How does a small helical protein grip a surface that is part oily and part charged? The site here, on a DUF86 domain-containing protein from Coriobacteriia, is mostly helical and sets isoleucine, tryptophan and methionine among arginines, acids and small polar residues. A binder has to cover the nonpolar parts without leaving buried polar groups short of partners.

The target sequence: MKTDIYRLERVSAIGHQLLSVVAQEGINQEAIMEDFKLQWMVATPLFDIGEQVNCLSDELIASYADQPWSSIAGLRHRLVHNYEGTNWRMIGAVIEQELPLFIARVDEILQELRSA

The starting binder, 74 residues long: SEEDEMFEEVRRELIEEAREELDEEDFELFIEALEGYLERARRVGGLTEEEIKEYVMEEFFFELEFYRRREERR

Backbone model:
């Protein structure tokens, strides 16, 4: 559980930093598809978030089963798995539609875990 | 609509492929999850039939492996 809190804290920190960059650079689905520099900016933080989620304990995952843990953990795979490269249309949708909600939920989970 | 017809065809093809490739337990899990994957794919927008099928199958197998791996560790 302490290790899970540590990993979620990293997810939150990386996630908020990424969302700040997304806002500053005007990153959206269409922009990321056309600009390799934006792709570079988001790839590492998304990969790191996926890795942290992949290492979360079974207990935490089961306690908060309403979250898309497997989908987030799979970001690492989606970023590097594909002969033709990453599907940036899909990654852009994750950033635009899913990431903000996931990070907000992570913050709520952290608050609950710290108060227990 | 043309998009609705595409998703109906993709759904049918995915079910056929899953029935041939998955055992009964995994097939039931796939069917339970399928509409959610398709809804996400539709929200992404602009995906080809091939991209939708790839996304759905990758998401399913990764999700199956993610939880099954954890189940085995218990």
């Amino acid at each position: 559980m302490k290790t899970d809190i540590y990993r979620l804290e990293r997810v939150s920190a990386i996630g908020h930093q990424l969302l700040s960059v997304v806002a500053q650079e005007g990153i959206n689905q269409e922009a990321i598809m056309e600009d390799f520099k934006l792709q570079w900016m988001v790839a590492t933080p998304l990969f790191d978030i996926g890795e942290q989620v992949n290492c979360l304990s079974d207990e935490l995952i089961a306690s908060y089963a309403d979250q898309p843990w497997s989908s987030i953990a799979g970001l690492r795979h989606r970023l590097v798995h594909n002969y033709e490269g990453t599907n940036w249309r899909m990654i852009g949708a994750v950033i635009e539609q899913e990431l903000p909600l996931f990070i907000a939920r992570v913050d709520e989970i952290l608050q609950e875990l710290r108060s227990a | 609509s043309e998009e609705d017809e595409m998703f109906e065809e993709v759904r049918r093809e995915l079910i056929e492929e899953a029935r041939e490739e998955l055992d009964e337990e995994d097939f039931e899990l796939f069917i339970e999850a399928l509409e959610g994957y398709l809804e996400r794919a539709r929200r992404v927008g602009g995906l080809t039939e091939e991209e939708i099928k790839e996304y759905v199958m990758e998401e399913f197998f990764f999700e199956l492996e993610f939880y099954r791996r954890r189940e085995e560790r218990r």

All structures and binding changes here are computed, and none has been checked by experiment. Each trial makes substitutions in the binder's parent sequence, the best design up to that point. Target residues are marked as such, and all others belong to the binder.

## Trial 1: Positions 59 and 67

What does E59D/Y67H do in the binder's third helix? The pair is computed to be unfavorable. The shorter D59 keeps a salt bridge to target R78 but no longer hydrogen bonds to or rests against target S71. H67 loses the contact that tyrosine makes with target I61. Either loss could matter, and a new contact between F62 and target H77 evidently does not compensate.

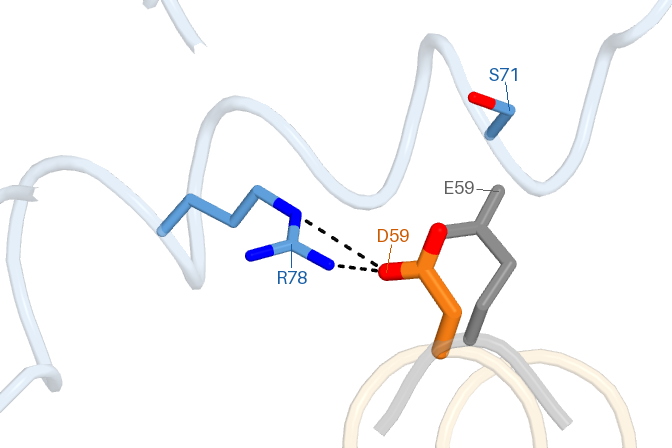
E59D beside target S71 and R78, with the old side chain gray, the new one orange and target residues blue. Throughout, dashed lines are the polar contacts of just the one model drawn; some don't hold up in repeat predictions, and the text doesn't count them.

## Trial 2: Positions 55 and 63

How does Y55E/E63D fare? It is computed to be about neutral, so the parent stays. E55 replaces tyrosine's packing against target R78 with a salt bridge and still touches target M90, while D63 hydrogen bonds to target S70. However, E58 loses its own bridge to target R78, and E51 and E59 lose hydrogen bonds, so gains and losses may cancel.

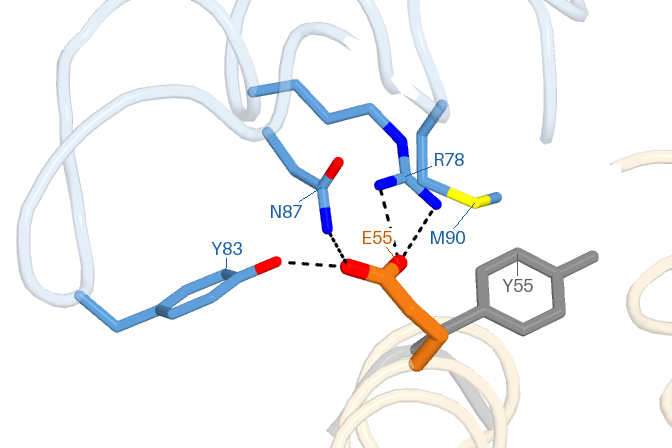
Y55E with target R78, Y83, N87 and M90.

## Trial 3: Positions 44 and 51

What follows from V44N/E51Y? The result is computed to be strongly unfavorable, with no reliable binding pose. In the parent, V44 in the second helix sits against target R89, M90 and A93, and E51 hydrogen bonds to target N87. A polar amide may suit that largely nonpolar contact poorly, though the bulky Y51 could also be responsible.

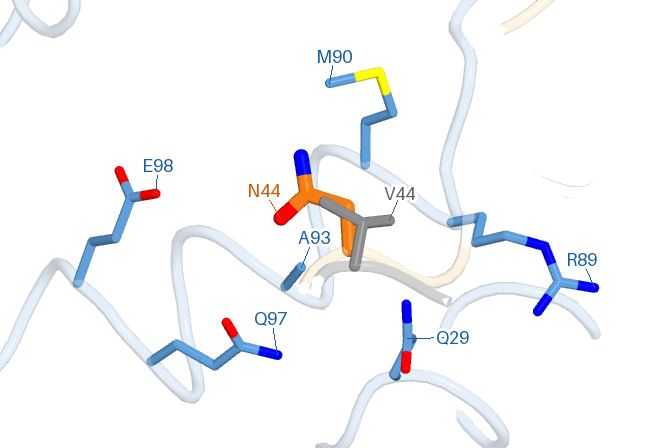
V44N overlaid on the parent's pose, near target Q29, R89, M90 and A93.

## Trial 4: Positions 55 and 66

What about larger aromatics, with Y55W/F66Y? This is computed to be unfavorable. W55 covers target R78 and M90 just as tyrosine does. F66 lies among target I61, W69, S70 and A73, and adding a hydroxyl gains a hydrogen bond to the backbone of target V53. Yet residues 66 and 67 both lose touch with target I61, which suggests that the new bond costs useful packing.

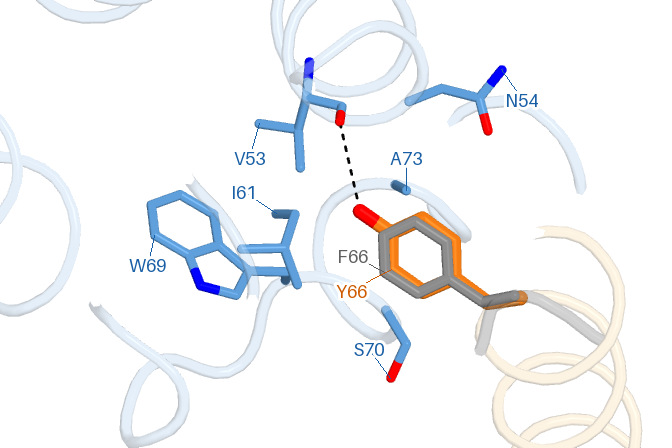
F66Y among target V53, I61, W69, S70 and A73.

## Trial 5: Positions 47 and 54

Where does L47F/E54I lead? The computed effect is unfavorable. In the loop between the second and third helices, F47 adds target M90 to leucine's contact with target R89, while neither residue at 54 steadily touches the target. Nearby, R43 and V44 lose backbone hydrogen bonds to target Q97 and Q29, respectively. R43 gains a salt bridge to target E98, but the ring may be nudging the helix end out of place.

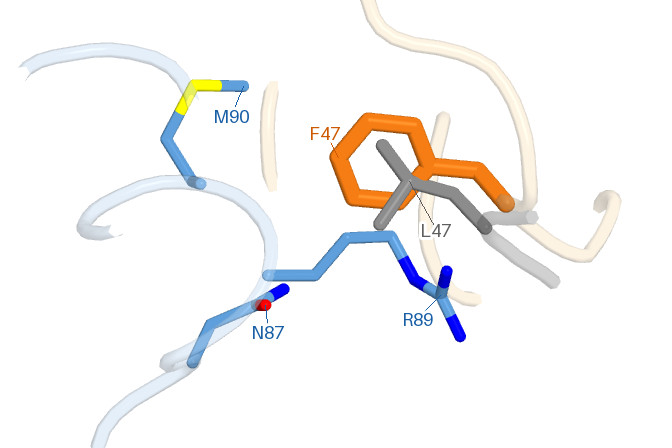
L47F near target N87, R89 and M90.

## Trial 6: Positions 66 and 70

How does the third helix respond to F66A/R70K? The change is computed to be highly unfavorable, and the model finds no convincing complex. Alanine removes the ring that covers target I61 and W69. Lysine retains the charge of R70 but lacks its branched guanidinium, which bridges to target D58 and hydrogen bonds to the backbone of target N54 and L56. Either loss is a plausible cause.

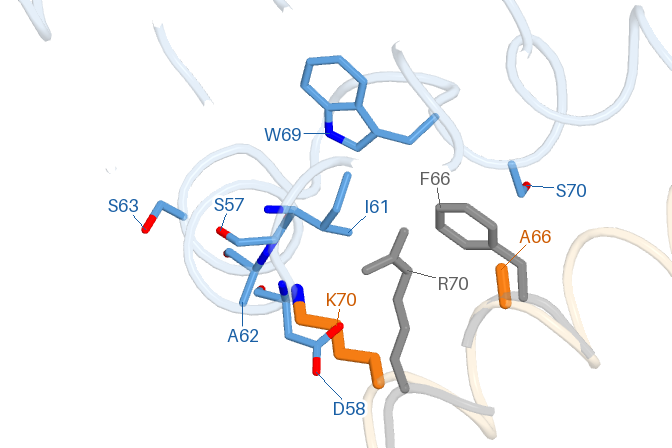
R70K and F66A overlaid on the parent's pose, near target D58, I61, W69 and S70.

## Trial 7: Positions 62 and 66

What do the added hydroxyls of F62Y/F66Y bring? Together they are computed to be unfavorable. Y62 rests on target S70, A73 and G74, as phenylalanine does. Y66 again bonds to the backbone of target V53 while giving up target I61. The repeat casts suspicion on F66Y, although it is not tested alone.

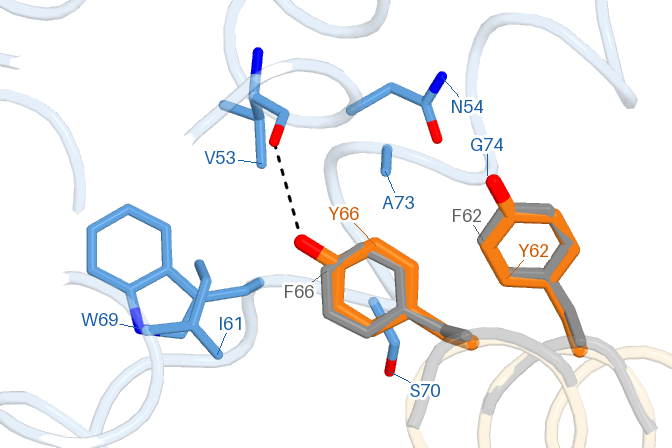
F66Y and F62Y with target V53, I61, W69, S70, A73 and G74.

## Trial 8: Positions 46 and 58

What is the effect of G46W/E58H? It is computed to be very unfavorable, leaving no dependable pose. The parent's G46 hydrogen bonds through its backbone to target R89, and tryptophan may not fit the space or the loop's shape. Histidine also removes the negative charge with which E58 meets target R78.

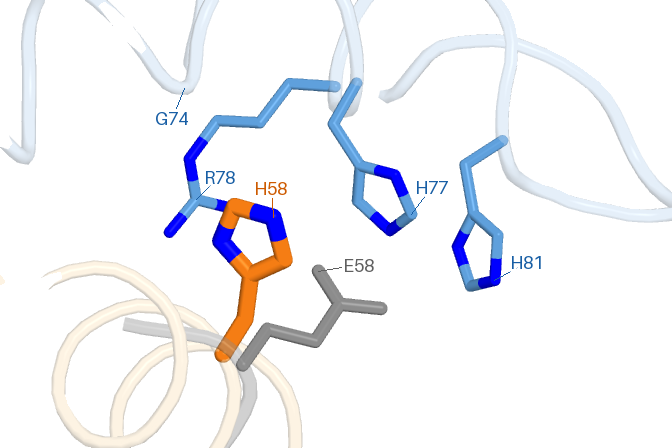
E58H overlaid on the parent's pose, near target G74, H77, R78 and H81.

## Trial 9: Positions 40 and 63

What happens with R40V/E63I? These substitutions are computed to be strongly unfavorable, and the binder's placement becomes uncertain. In the parent, R40 reaches from the second helix to hydrogen bond with target S71 and pair with target E98, neither of which valine's side chain can do. E63 lies against target S70. Both replacements branch close to the backbone, which may also strain their helices.

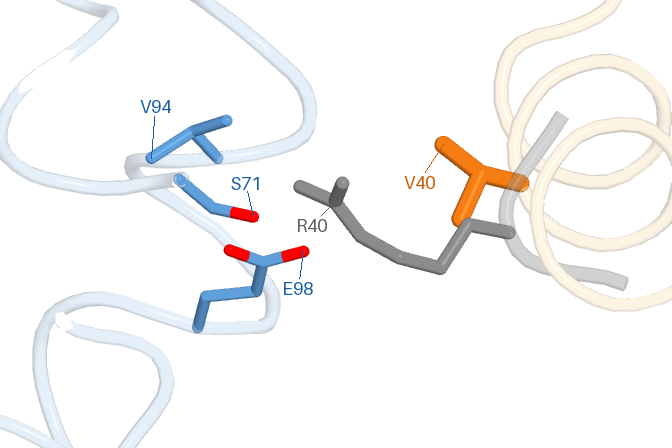
R40V with target S71, V94 and E98.

## Trial 10: Positions 44 and 62

How does V44A/F62D compare? It is computed to be favorable and becomes the parent sequence. A44 gives up contact with target R89 and A93 but keeps target M90 and the backbone hydrogen bond to target Q29. D62 trades aromatic packing for a salt bridge to target R78, against which E58 now packs in place of Y55. An extra acid beside that arginine is an appealing explanation, but the smaller residue at 44 may contribute too.

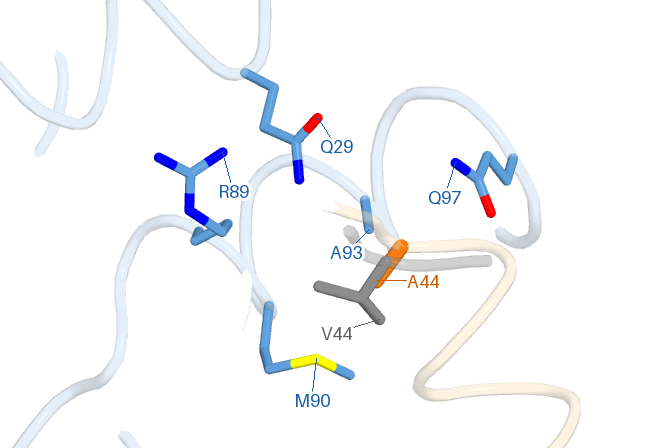
V44A with target Q29, R89, M90, A93 and Q97.

## Trial 11: Positions 47 and 63

What does L47W/E63F do to this new parent? The outcome is computed to be unfavorable. W47 keeps leucine's contacts with target R89 and M90 and hydrogen bonds to target Q29, while F63 only grazes target S70. Salt bridges appear elsewhere, but G46 loses its backbone bond to target R89 and A44 leaves target M90. As with L47F, a large ring may disturb the loop's surroundings.

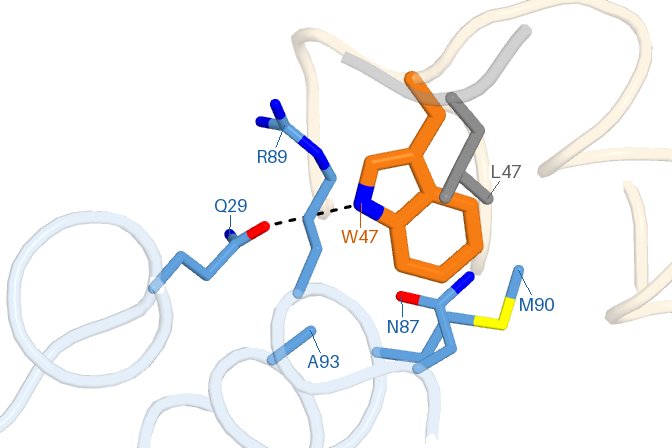
L47W near target Q29, N87, R89, M90 and A93.

## Trial 12: Positions 47 and 63 again

And L47N/E63Y at the same positions? This combination is computed to be favorable and is carried forward. N47 exchanges leucine's packing for a hydrogen bond to target N87, a partner that E51 gives up, and G45 gains a backbone bond to target R89. Y63 lies against target S70, as glutamate does. A compact polar residue may let the loop sit better, though its effect cannot be separated from the tyrosine's.

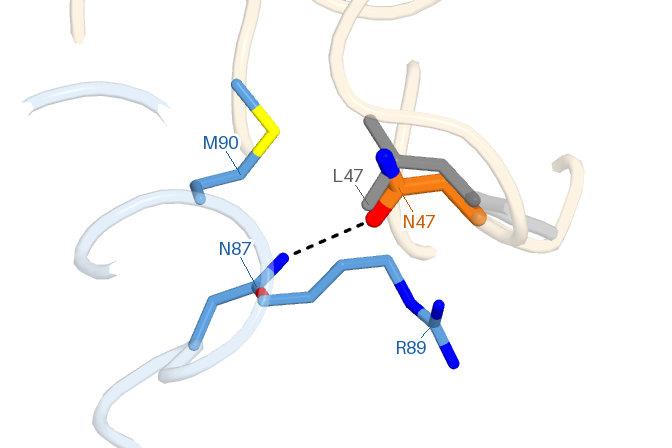
L47N with target N87, R89 and M90.

## Trial 13: Positions 46 and 59

What comes of G46A/E59H? The pair is computed to be markedly unfavorable. H59 preserves the hydrogen bond to target S71, though without glutamate's charge. A46 loses the backbone bond to target R89, while A44 parts from target M90, N47 from target N87 and D62 from target H77. With most of these losses around the loop, even a methyl group at 46 may be too much.

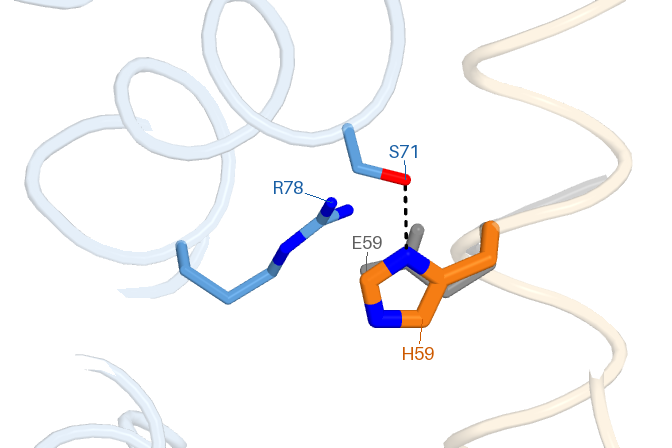
E59H beside target S71 and R78.

## Trial 14: Positions 41 and 58

What does A41V/E58Q change? Overall it is computed to be about neutral, and the parent is retained. V41, in the second helix, packs against target M90, which alanine scarcely reaches. Q58 replaces the salt bridge to target R78 with hydrogen bonds and still lies against it. The charge at 58 seems dispensable here, perhaps because D62 offers another acid nearby.

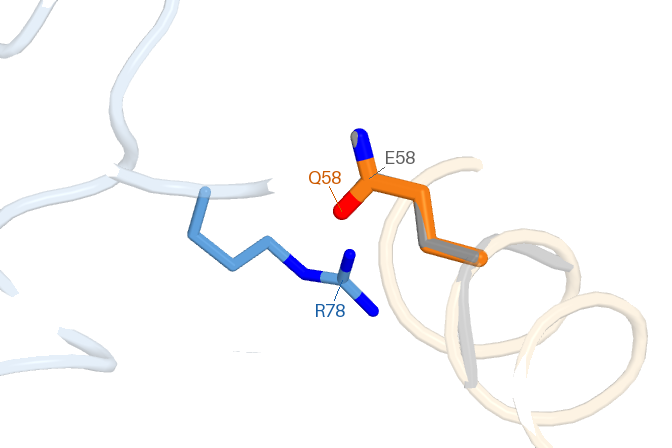
E58Q beside target R78.

## Trial 15: Positions 40 and 66

How does R40Y/F66R turn out? It is computed to be severely unfavorable, with no trustworthy pose. Tyrosine removes the positive charge from a side chain that now rests on target E98. Arginine at 66 would bring a charge into the largely nonpolar patch around target I61, W69 and A73, where shedding water is probably costly.

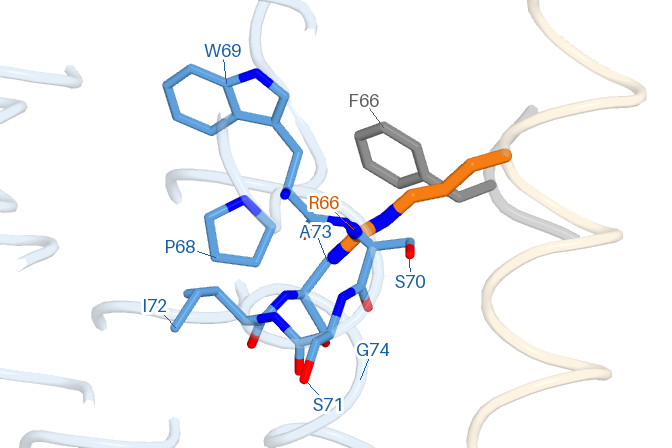
F66R overlaid on the parent's pose, near target W69, S70 and A73.

## Trial 16: Positions 14 and 43

What is the result of L14V/R43N? The computed effect is essentially neutral, and neither substitution is kept. Position 14, in the first helix, has no steady target contact before or after. Residue 43 bonds to target Q97 through its backbone, which probably explains why asparagine can stand in for arginine.

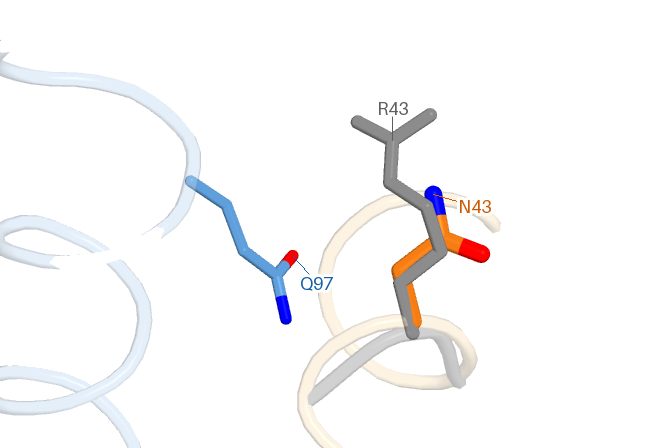
R43N beside target Q97.

## Trial 17: Positions 55 and 67

What about replacing tyrosines with amides, in Y55N/Y67Q? That is computed to be strongly unfavorable. N55 still touches target M90, but Q67 loses target I61, as H67 does, and R40 ends up near the like charge of target R78. Because Y55E is tolerated in an earlier pair, the lost ring at 67 is a reasonable suspect, though asparagine is also a poor helix former.

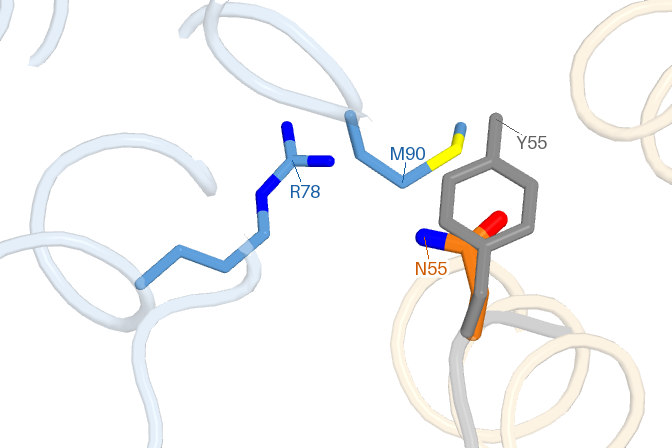
Y55N with target R78 and M90.

## Trial 18: Positions 16 and 41

How does E16A/A41V perform? It is computed to be roughly neutral, leaving the parent in place. Position 16 in the first helix makes no lasting target contact either way. V41 again reaches target M90, but G45 loses its bond to target R89 and D62 its bond to target H77, possibly offsetting the extra packing.

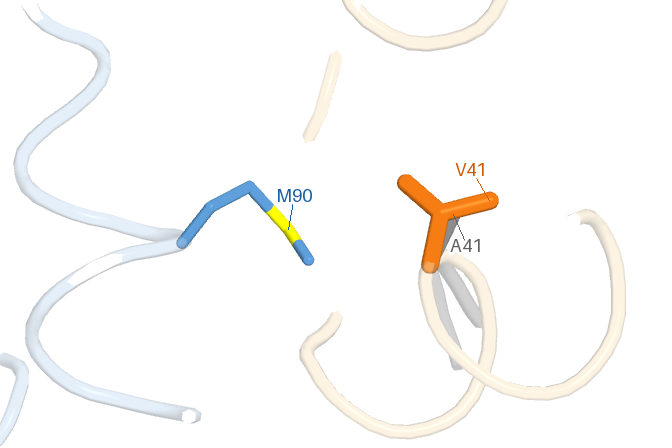
A41V beside target M90.

## Trial 19: Positions 16 and 69

What does E16A/R69K do? This pair is computed to be about neutral and is not adopted. A16 remains clear of the target. R69, in the third helix, only brushes target N54, while K69 lies near the like charge of target R76 with no evident overall penalty.

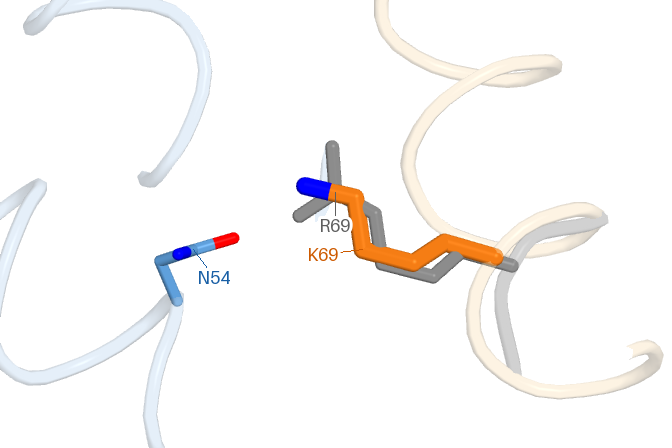
R69K near target N54.

## What the predictions favor

The best design comes from trial 12 and carries V44A/L47N/F62D/E63Y. It is computed to be much more favorable than the start, with a confidently predicted interface.

Its sequence: SEEDEMFEEVRRELIEEAREELDEEDFELFIEALEGYLERARRAGGNTEEEIKEYVMEEFFDYLEFYRRREERR

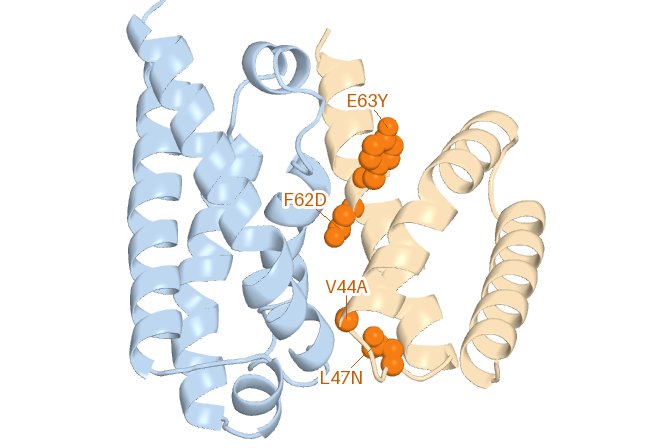
The final complex, with the target pale blue, the binder pale orange and side chains that differ from the start as orange spheres.

Because substitutions come in pairs, preferences at single positions are inferences. Along the third helix, the predictions favor F66 and Y67 over the nonpolar patch around target I61, with Y63 against target S70. Polar partners flank this packing: R70 and R73 pair with target D58, D62 meets target H77 and R78, and E59 bonds to target S71. Position 58 accepts glutamate or glutamine against target R78, and Y55 covers target M90.

Around the loop, the predictions favor small residues: A44 against target M90, G45 and G46 offering backbone bonds to target R89, and N47 bonding to target N87. In the second helix, arginine remains the choice at 40, beside target E98, while 43 binds through its backbone and is more forgiving.

The changes to avoid are those that recur in designs predicted to bind less well: any side chain at 46, a large ring at 47, replacement of R40, E59 or F66, and loss of the tyrosine at 67.